Swaps in a nanobody against a Flavobacteriales carboxypeptidase regulatory-like domain

The starting design is a 120-residue nanobody that lies across strands and loops of a carboxypeptidase regulatory-like domain-containing protein from a Flavobacteriales bacterium. Nothing here is measured in the lab: structures and outcomes alike are computed.

Target: MLRVLLFPFLFATAFLQAQTAKLDLLNSVQVQGFVSDSLTGKPVYDCLVEYYTIEGQRKAVSSVNEDGRYSMFIPVGKPFELRITKENGYCEMRRNVEAVPFGVKEFRKDLYLQPHALHP

Starting design: QVQLQESGGGSVQAGGSLRLSCVASGSISGFELMDWYRQAPGKQRELVAGIASDGYTQYGDFVKGRFTISRDNAKNTVYLQMDSLKPEDTAVYYCAAVFGTPTEPAKRYWGHGTQVTVSS

Backbone model:
């Protein structure tokens, strides 16, 4: 009865949580690709590519360069959604992406934006 | 509201260096992405460099290792170290920052721009 130790259970829990967070960071893939106009095939730059979890939470954002290239790191093994927005000229696009398998370090996903009607 | 103020622009001879700074102030902090863009007369605005809150960086292809982006999250400040400057780097350089709630589309805020002039 004297040896009920209220001790390191809380520390062990915190340590395991820290280790899990580090492992999650190591299990990411570089998702990259090109953003293009769906009608012309020309690069769409000056827009944002956003990573959302399936629960609807935004976790990362990438700008798009002059060639239309974007890049970001996303956890492997879970499905996700990419959304693209540009302030002028294009509709928001959403694309569900299947989980990238463990062991894949780079994954290409090209994205196509639909222009708005050209009449303002 | 968010205010972005660039500094560090000016004139330099080809081969020289400049360091741009941009401080974000206002009611928003913890930007998801901070970027530098540039626009020369008669040209499209183009991404120079971007840095995400987790430290991930992206550069325009024309940079070719000459520029380095960094950020100080405690100061809401982004920097662009520009080395080996060429006359074609002459442009107005704009700071941009991206913020939003997890459930709303991210919004990009723009600075006023700072002139960089590189003479041969």
């Amino acid at each position: 009865m004297l040896r009920v130790l209220l001790f390191p259970f809380l520390f062990a829990t915190a340590f395991l949580q820290a280790q899990t967070a580090k492992l999650d960071l190591l299990n990411s893939v570089q998702v990259q690709g090109f953003v293009s106009d769906s009608l012309t095939g020309k690069p769409v730059y000056d827009c944002l590519v956003e990573y959302y979890t399936i629960e609807g939470q935004r976790k990362a954002v990438s700008s798009v360069n002059e060639d239309g290239r974007y890049s970001m790191f996303i956890p492997v093994g879970k499905p996700f959604e990419l959304r693209i927005t540009k302030e002028n000229g294009y509709c928001e696009m959403r694309r569900n992406v299947e989980a990238v398998p463990f062991g894949v370090k780079e994954f290409r996903k090209d994205l196509y934006l639909q222009p708005h009607a050209l009449h303002p | 509201q968010v205010q972005l103020q660039e500094s560090g622009g000016g004139s330099v001879q080809a081969g020289g260096s400049l360091r741009l700074s941009c401080v974000a102030s206002g009611s928003i902090s913890g930007f998801e992405l901070m970027d530098w863009y540039r626009q020369a007369p008669g040209k499209q605005r183009e991404l120079v460099a971007g840095i995400a809150s987790d430290g991930y960086t992206q550069y325009g292809d024309f940079v070719k290792g000459r520029f380095t982006i960094s950020r100080d999250n405690a100061k809401n400040t982004v920097y662009l170290q520009m080395d080996s400057l060429k006359p074609e780097d002459t442009a107005v350089y704009y700071c941009a920052a991206v913020f939003g709630t997890p459930t709303e589309p991210a919004k990009r805020y723009w600075g006023h721009g700072t002139q960089v002039t590189v003479s041969s």

Numbering is sequential along each chain. The binder's CDR3 backbone hydrogen-bonds to target Arg58 and Glu50. CDR1 rests on the target's Val61 to Ser63 strand, CDR2 reaches target Ser71 and Phe73, and the framework meets target Tyr45, Asp46, Asn65 and Glu66. Each step swaps binder residues in the incumbent, the best design so far.

1. Phe99Asn/Pro105Tyr is modeled first, and it appears to impair binding. In CDR3, Phe99 only grazes target Arg58, and Pro105 lightly meets target Glu50, Tyr52 and Arg58. The variant has no reliable pose. Such faint contacts explain little, though either residue may help shape the loop.

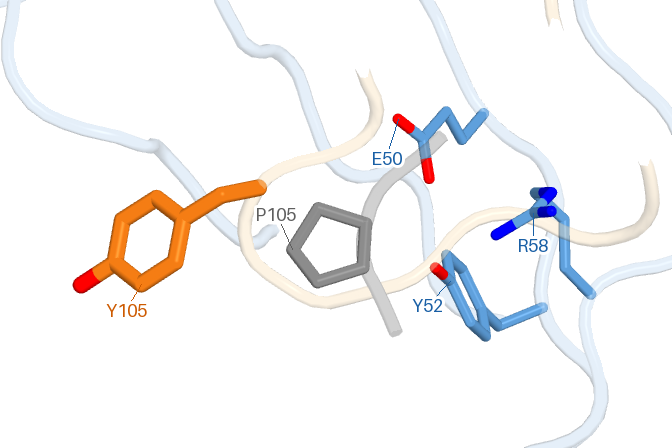
Pro105Tyr overlaid on the earlier pose near target Glu50, Tyr52 and Arg58, with the old side chain gray, the new one orange and target residues blue. Each close-up shows one of several predicted models, with close polar atoms joined by dashes; the text follows the consensus of the predictions, so the two can differ.

2. The Pro102Thr/Ala106Asp variant's affinity is estimated to be lower than the incumbent's. Pro102 and Ala106 hydrogen-bond through their backbones to target Arg58 and Glu50, respectively. No convincing complex emerges. Threonine may loosen the loop, and aspartate would bring negative charge near the target's glutamate.

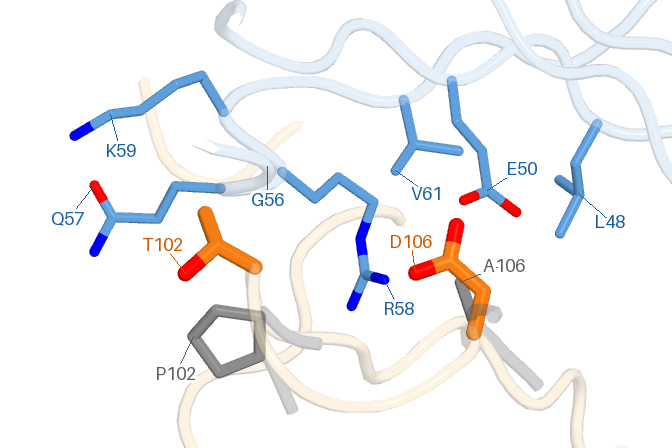
Ala106Asp/Pro102Thr by target Glu50, Gln57 and Arg58.

3. Change: Ala106Asn/Arg108Phe. Predicted hold on the target: looser. Arg108, in CDR3, forms a salt bridge with target Asp46, hydrogen-bonds to the target's Cys47 backbone and leans on its Leu48. Phenylalanine can supply neither polar bond, and asparagine may crowd Ala106's spot against target Arg58. The placement becomes uncertain.

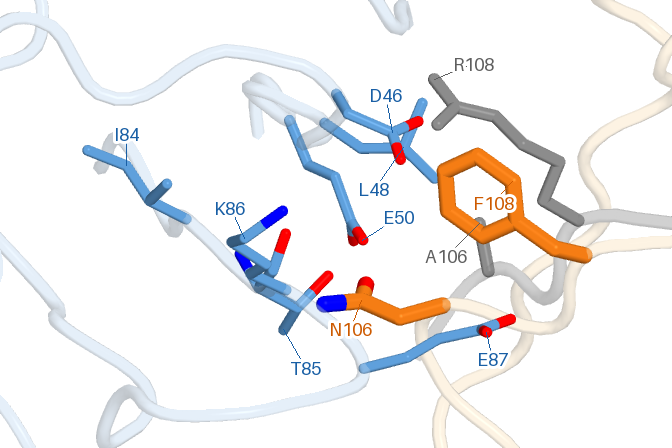
Ala106Asn/Arg108Phe by target Asp46, Leu48 and Glu50.

4. In silico, Phe99Tyr/Arg108Met should lower affinity, and the pose is unresolved. Methionine keeps a long, flexible side chain but has no charge for target Asp46. That seems a likelier cause than a hydroxyl added at peripheral position 99, though neither is tested alone.

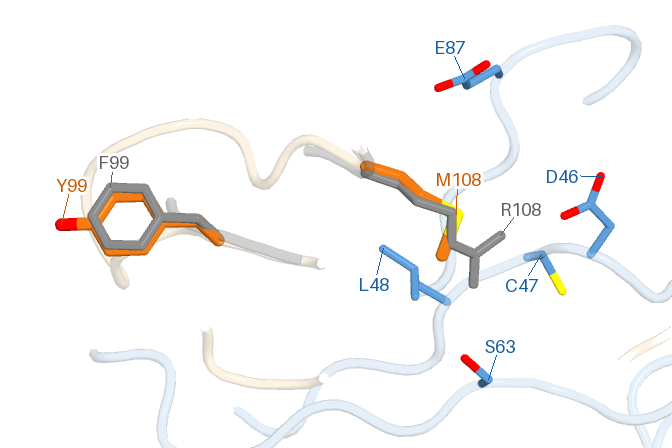
Arg108Met/Phe99Tyr by target Asp46, Cys47 and Leu48.

5. The binder with Pro105Gln/Ala106Trp is expected to bind less avidly than the incumbent. Ala106 sits close against target Arg58, where tryptophan probably lacks room, and glutamine removes the backbone restraint of its proline neighbor. No dependable fit is found.

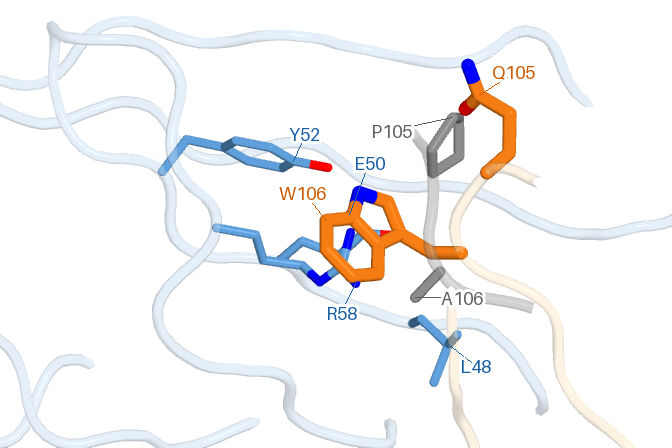
Ala106Trp/Pro105Gln by target Glu50, Tyr52 and Arg58.

6. Modeled next is Glu32Asp/Gln58Lys, which appears to impair binding. Glu32 in CDR1 makes a salt bridge with target Arg58, which a shorter acid may struggle to reach. The binder's Gln58 in CDR2 hydrogen-bonds to target Ser62 and the Ser63 and Arg69 backbones, and lysine might leave an unpaired charge there. The complex is poorly defined.

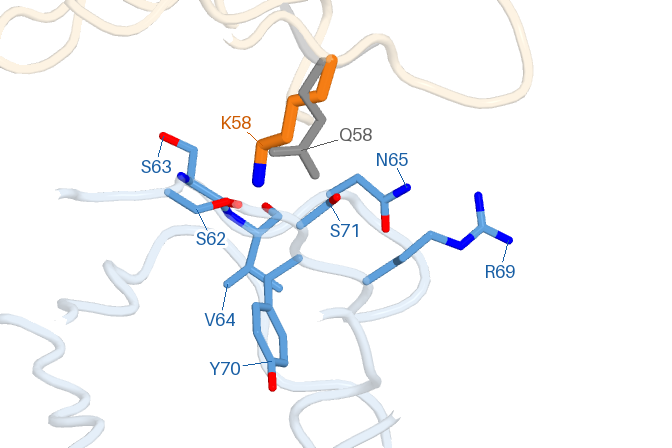
Gln58Lys by target Ser62, Ser63 and Arg69.

7. The Gln58Met/Pro105Asn variant's affinity is estimated to be far higher than the incumbent's. Met58 trades glutamine's hydrogen bonds for packing against target Tyr70 and Ser71, suggesting that this patch suits a flexible nonpolar chain. Asn105 turns a faint contact into hydrogen bonds with target Tyr52 and Glu92. An unfavorable approach between binder Glu46 and target Glu66 also disappears. Either swap could be responsible, and both carry forward.

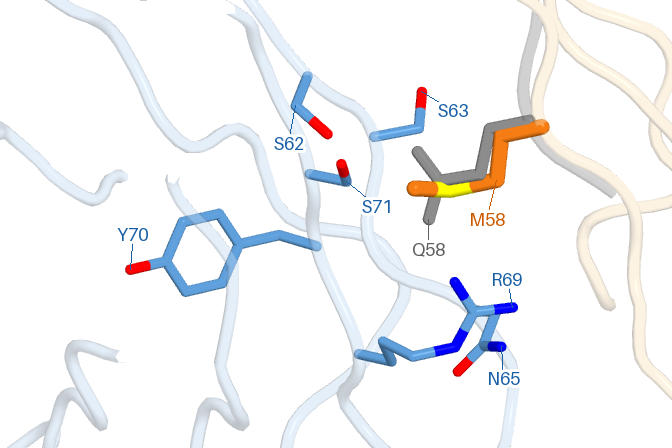
Gln58Met by target Ser62, Tyr70 and Ser71.

8. Change: Glu32Asp/Glu104Arg. Predicted hold: much looser, with no settled pose. The acid that pairs with target Arg58 is again shortened. Glu104 in CDR3 bonds through its backbone to target Tyr52 and Arg58, so an arginine there could be repelled by that same target residue.

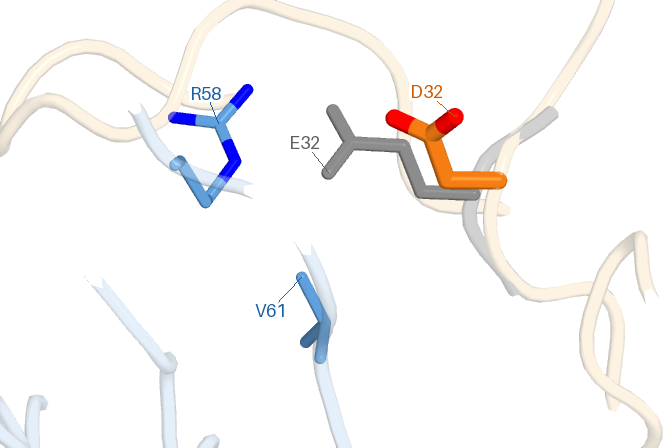
Glu32Asp by target Arg58 and Val61.

9. In silico, Tyr59Val/Val98Thr should lower affinity sharply. Val98 in CDR3 nestles against target Leu48 and Val61, and threonine would put a hydroxyl on this greasy patch. Tyr59 in CDR2 only brushes target Asn65, but may support the binder's fold. The variant cannot be placed reliably.

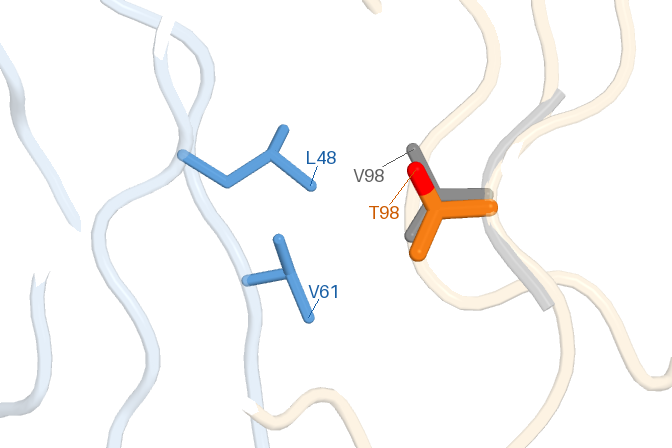
Val98Thr by target Leu48 and Val61.

10. The binder with Tyr56Asn/Val98Ile is expected to bind far less avidly. Tyr56 in CDR2 hydrogen-bonds to target Gln30 and Ser71 and lies against the target's Ser71 and Phe73. Asparagine has no ring to offer that surface, while isoleucine may overfill valine's place. The docking is uncertain.

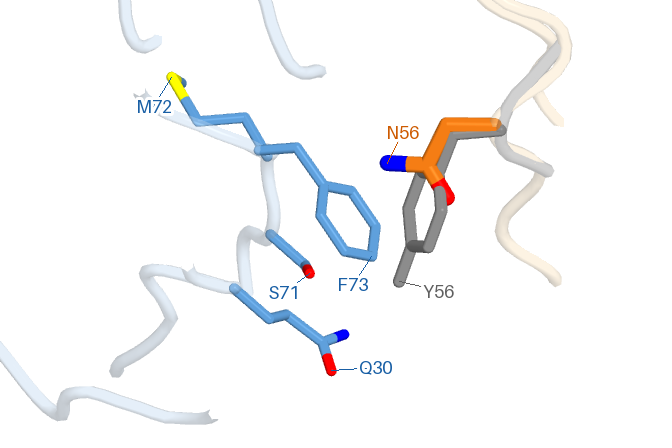
Tyr56Asn by target Gln30, Ser71 and Phe73.

11. With Tyr56Ser/Pro102Tyr modeled, binding appears greatly impaired and no clear pose remains. Serine keeps a hydroxyl but is probably too small to cover target Phe73. Losing Pro102 may also unsettle the loop's backbone pairing with target Arg58.

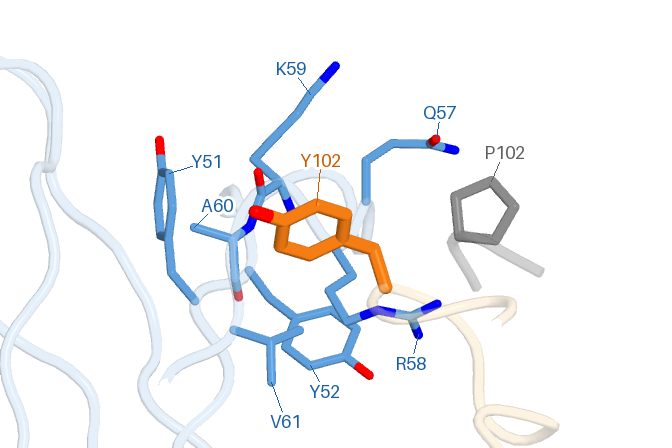
Pro102Tyr by target Tyr52, Gln57 and Arg58.

12. The Thr103Leu/Asn105Ile variant's affinity is estimated to be far below the incumbent's. Thr103 in CDR3 merely skims target Gly56 and Gln57. Isoleucine cannot make Asn105's side-chain hydrogen bonds, and its branching may suit this turn less than asparagine or proline does. No trustworthy complex is available to check this.

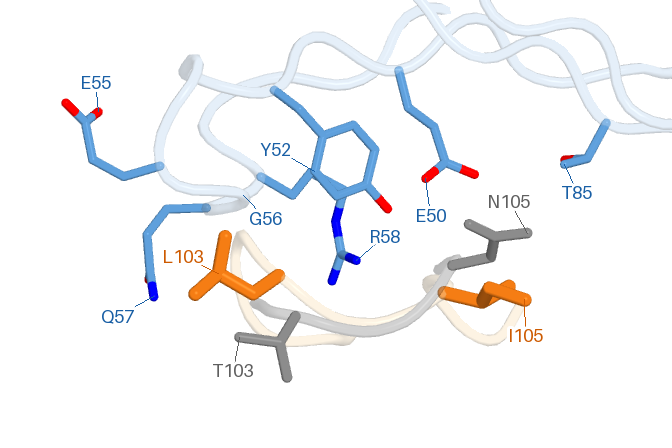
Asn105Ile/Thr103Leu by target Tyr52, Gly56 and Gln57.

13. Change: Leu33Tyr/Tyr56Lys. Predicted hold: much looser. Leu33 in CDR1 fits against target Val61, Ser62 and Ser63, where tyrosine may be too bulky. Lysine replaces the ring beside target Phe73 with a charged chain. The binder finds no definite position.

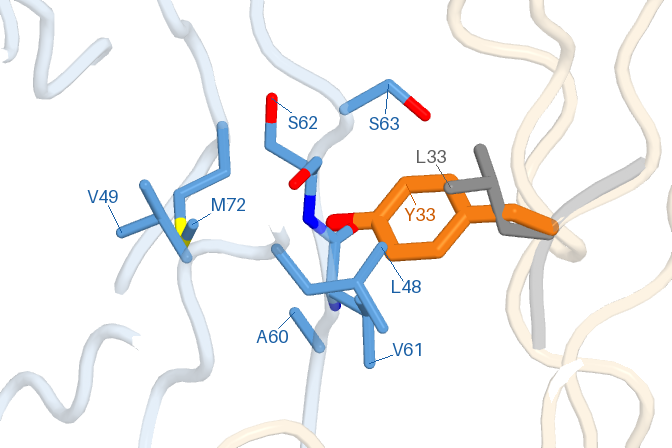
Leu33Tyr by target Val61, Ser62 and Ser63.

14. In silico, Thr57Ile/Asn105Pro should raise affinity greatly. The restored proline gives up the bonds to target Tyr52 and Glu92 and rests on target Thr85, while binder Glu104 gains a salt bridge with target Arg83. Position 57 in CDR2 has no steady target contact before or after, so contacts cannot explain any part it plays. Both swaps carry forward. The design now differs from the start only by Ile57 and Met58, so Asn105 is dispensable in this setting.

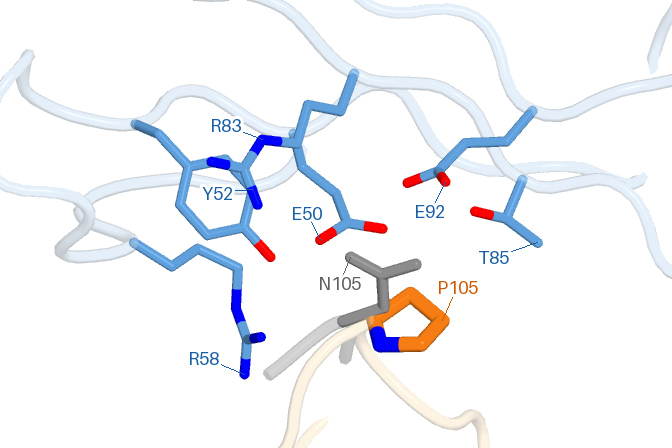
Asn105Pro by target Tyr52, Thr85 and Glu92.

15. The binder with Tyr56His/Thr101Ile is expected to bind more avidly than the incumbent. His56 keeps the packing on target Ser71 and Phe73 and adds a hydrogen bond to Ser71 that Tyr56 no longer makes in the incumbent. A compact polar ring plausibly serves both roles. Ile101 in CDR3 retains threonine's backbone bond to target Arg58. Binder Pro102 and Glu104 regain their backbone bonds to it, while the salt bridge to target Arg83 goes. Both swaps are kept, with their shares unknown.

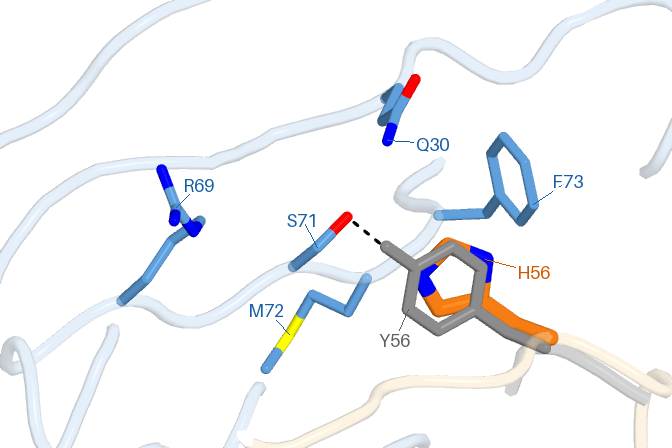
Tyr56His by target Gln30, Ser71 and Phe73.

16. Leu33Tyr/Asp35Tyr, as modeled, appears to impair binding severely. Leu33 touches target Val61, and Asp35, also in CDR1, hydrogen-bonds to target Ser63. Two large rings probably cannot fit against this strand, and the pose is lost.

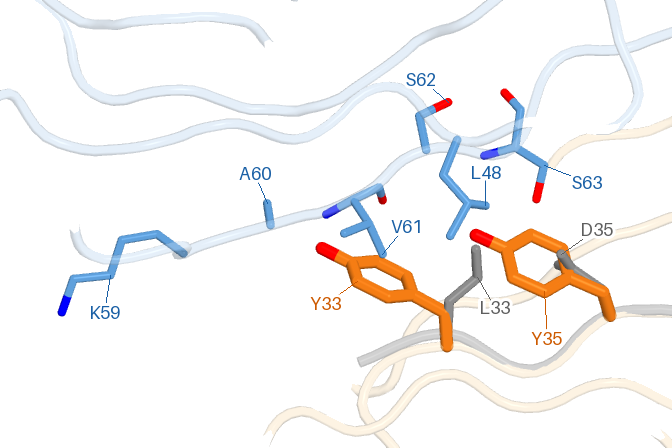
Leu33Tyr/Asp35Tyr by target Val61, Ser62 and Ser63.

17. The Leu33Phe/Pro102Ile variant's affinity is estimated to be far lower than the incumbent's, with no credible pose. Phenylalanine lacks tyrosine's hydroxyl, so bulk may be the common problem beside target Val61. Replacing Pro102, which pairs with the target's Arg58 backbone, could equally account for the drop.

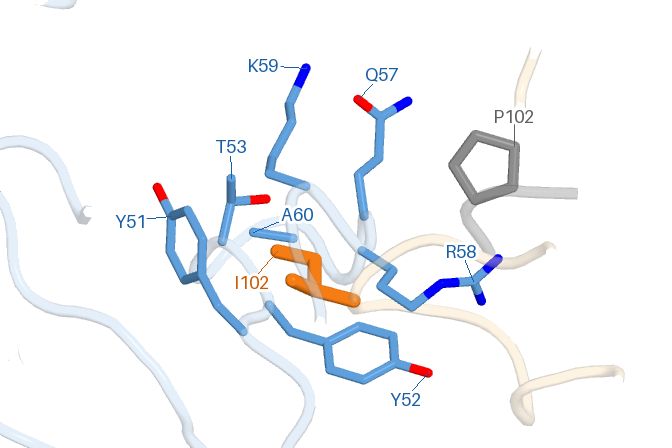
Pro102Ile by target Gln57, Arg58 and Lys59.

18. Change: Glu32Leu/Pro105Val. Predicted hold: much looser. Leucine could still touch target Val61 but cannot form Glu32's salt bridge with target Arg58. Valine, branched like the earlier isoleucine, may distort the turn at lightly contacting position 105. The arrangement is left uncertain.

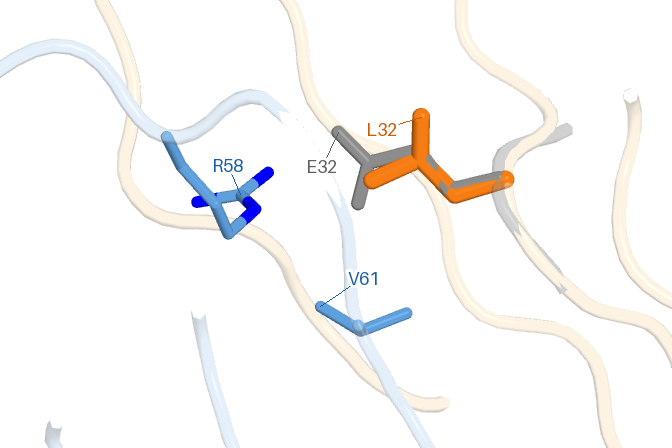
Glu32Leu by target Arg58 and Val61.

19. In silico, Phe99Asp/Ala106Ser should lower affinity steeply, and no stable placement emerges. Ala106 fits against target Glu50 and Arg58, where even an added hydroxyl may be unwelcome. Phe99 scarcely meets the target, so any cost of aspartate may lie in the loop's own packing.

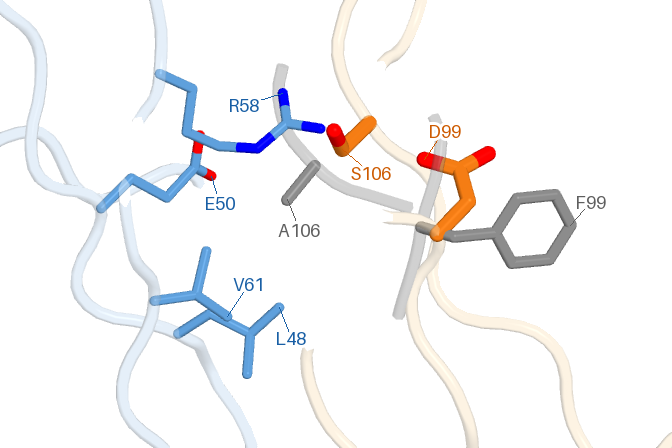
Ala106Ser/Phe99Asp by target Leu48, Glu50 and Arg58.

The best design overall comes from step 15 and carries Tyr56His/Thr57Ile/Gln58Met/Thr101Ile. Its interface is confidently modeled, and it is predicted to bind far better than the start.

Final design: QVQLQESGGGSVQAGGSLRLSCVASGSISGFELMDWYRQAPGKQRELVAGIASDGHIMYGDFVKGRFTISRDNAKNTVYLQMDSLKPEDTAVYYCAAVFGIPTEPAKRYWGHGTQVTVSS

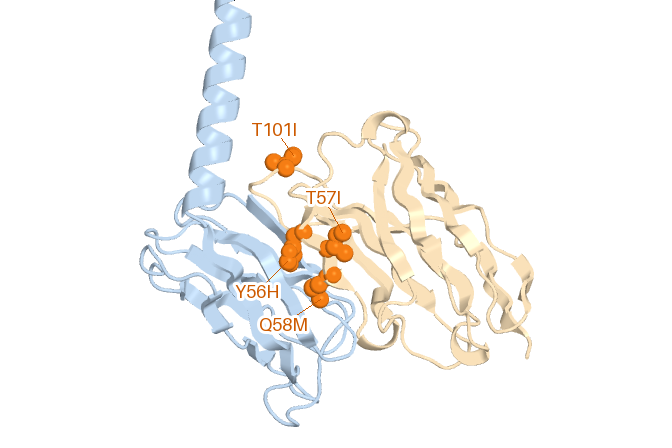
The final complex, with the target pale blue, the binder pale orange and side chains that differ from the start as orange spheres.

Every step changes two residues, so preferences at single positions are inferences. The predictions favor a CDR2 with a ring at 56, such as histidine, against target Ser71 and Phe73, isoleucine at 57, and methionine at 58 against target Asn65, Tyr70 and Ser71. They favor a CDR3 whose backbone holds target Arg58, Tyr52 and Glu50, with proline at 102 and 105 and a small alanine at 106.

Binder Glu32 supplies a long acid for target Arg58, and binder Arg108 and framework Arg45 supply positive charge for target Asp46. Modest nonpolar side chains, Leu33 and Val98, cover target Val61 and Leu48, while binder Asp35 bonds to target Ser63. The predictions argue against aromatic bulk at 33 or 35, losing the ring at 56, anything larger than alanine at 106, and shortening or neutralizing the charged side chains at 32 and 108. They also counsel caution at lightly contacting positions such as Phe99, since every variant that replaces it fares worse.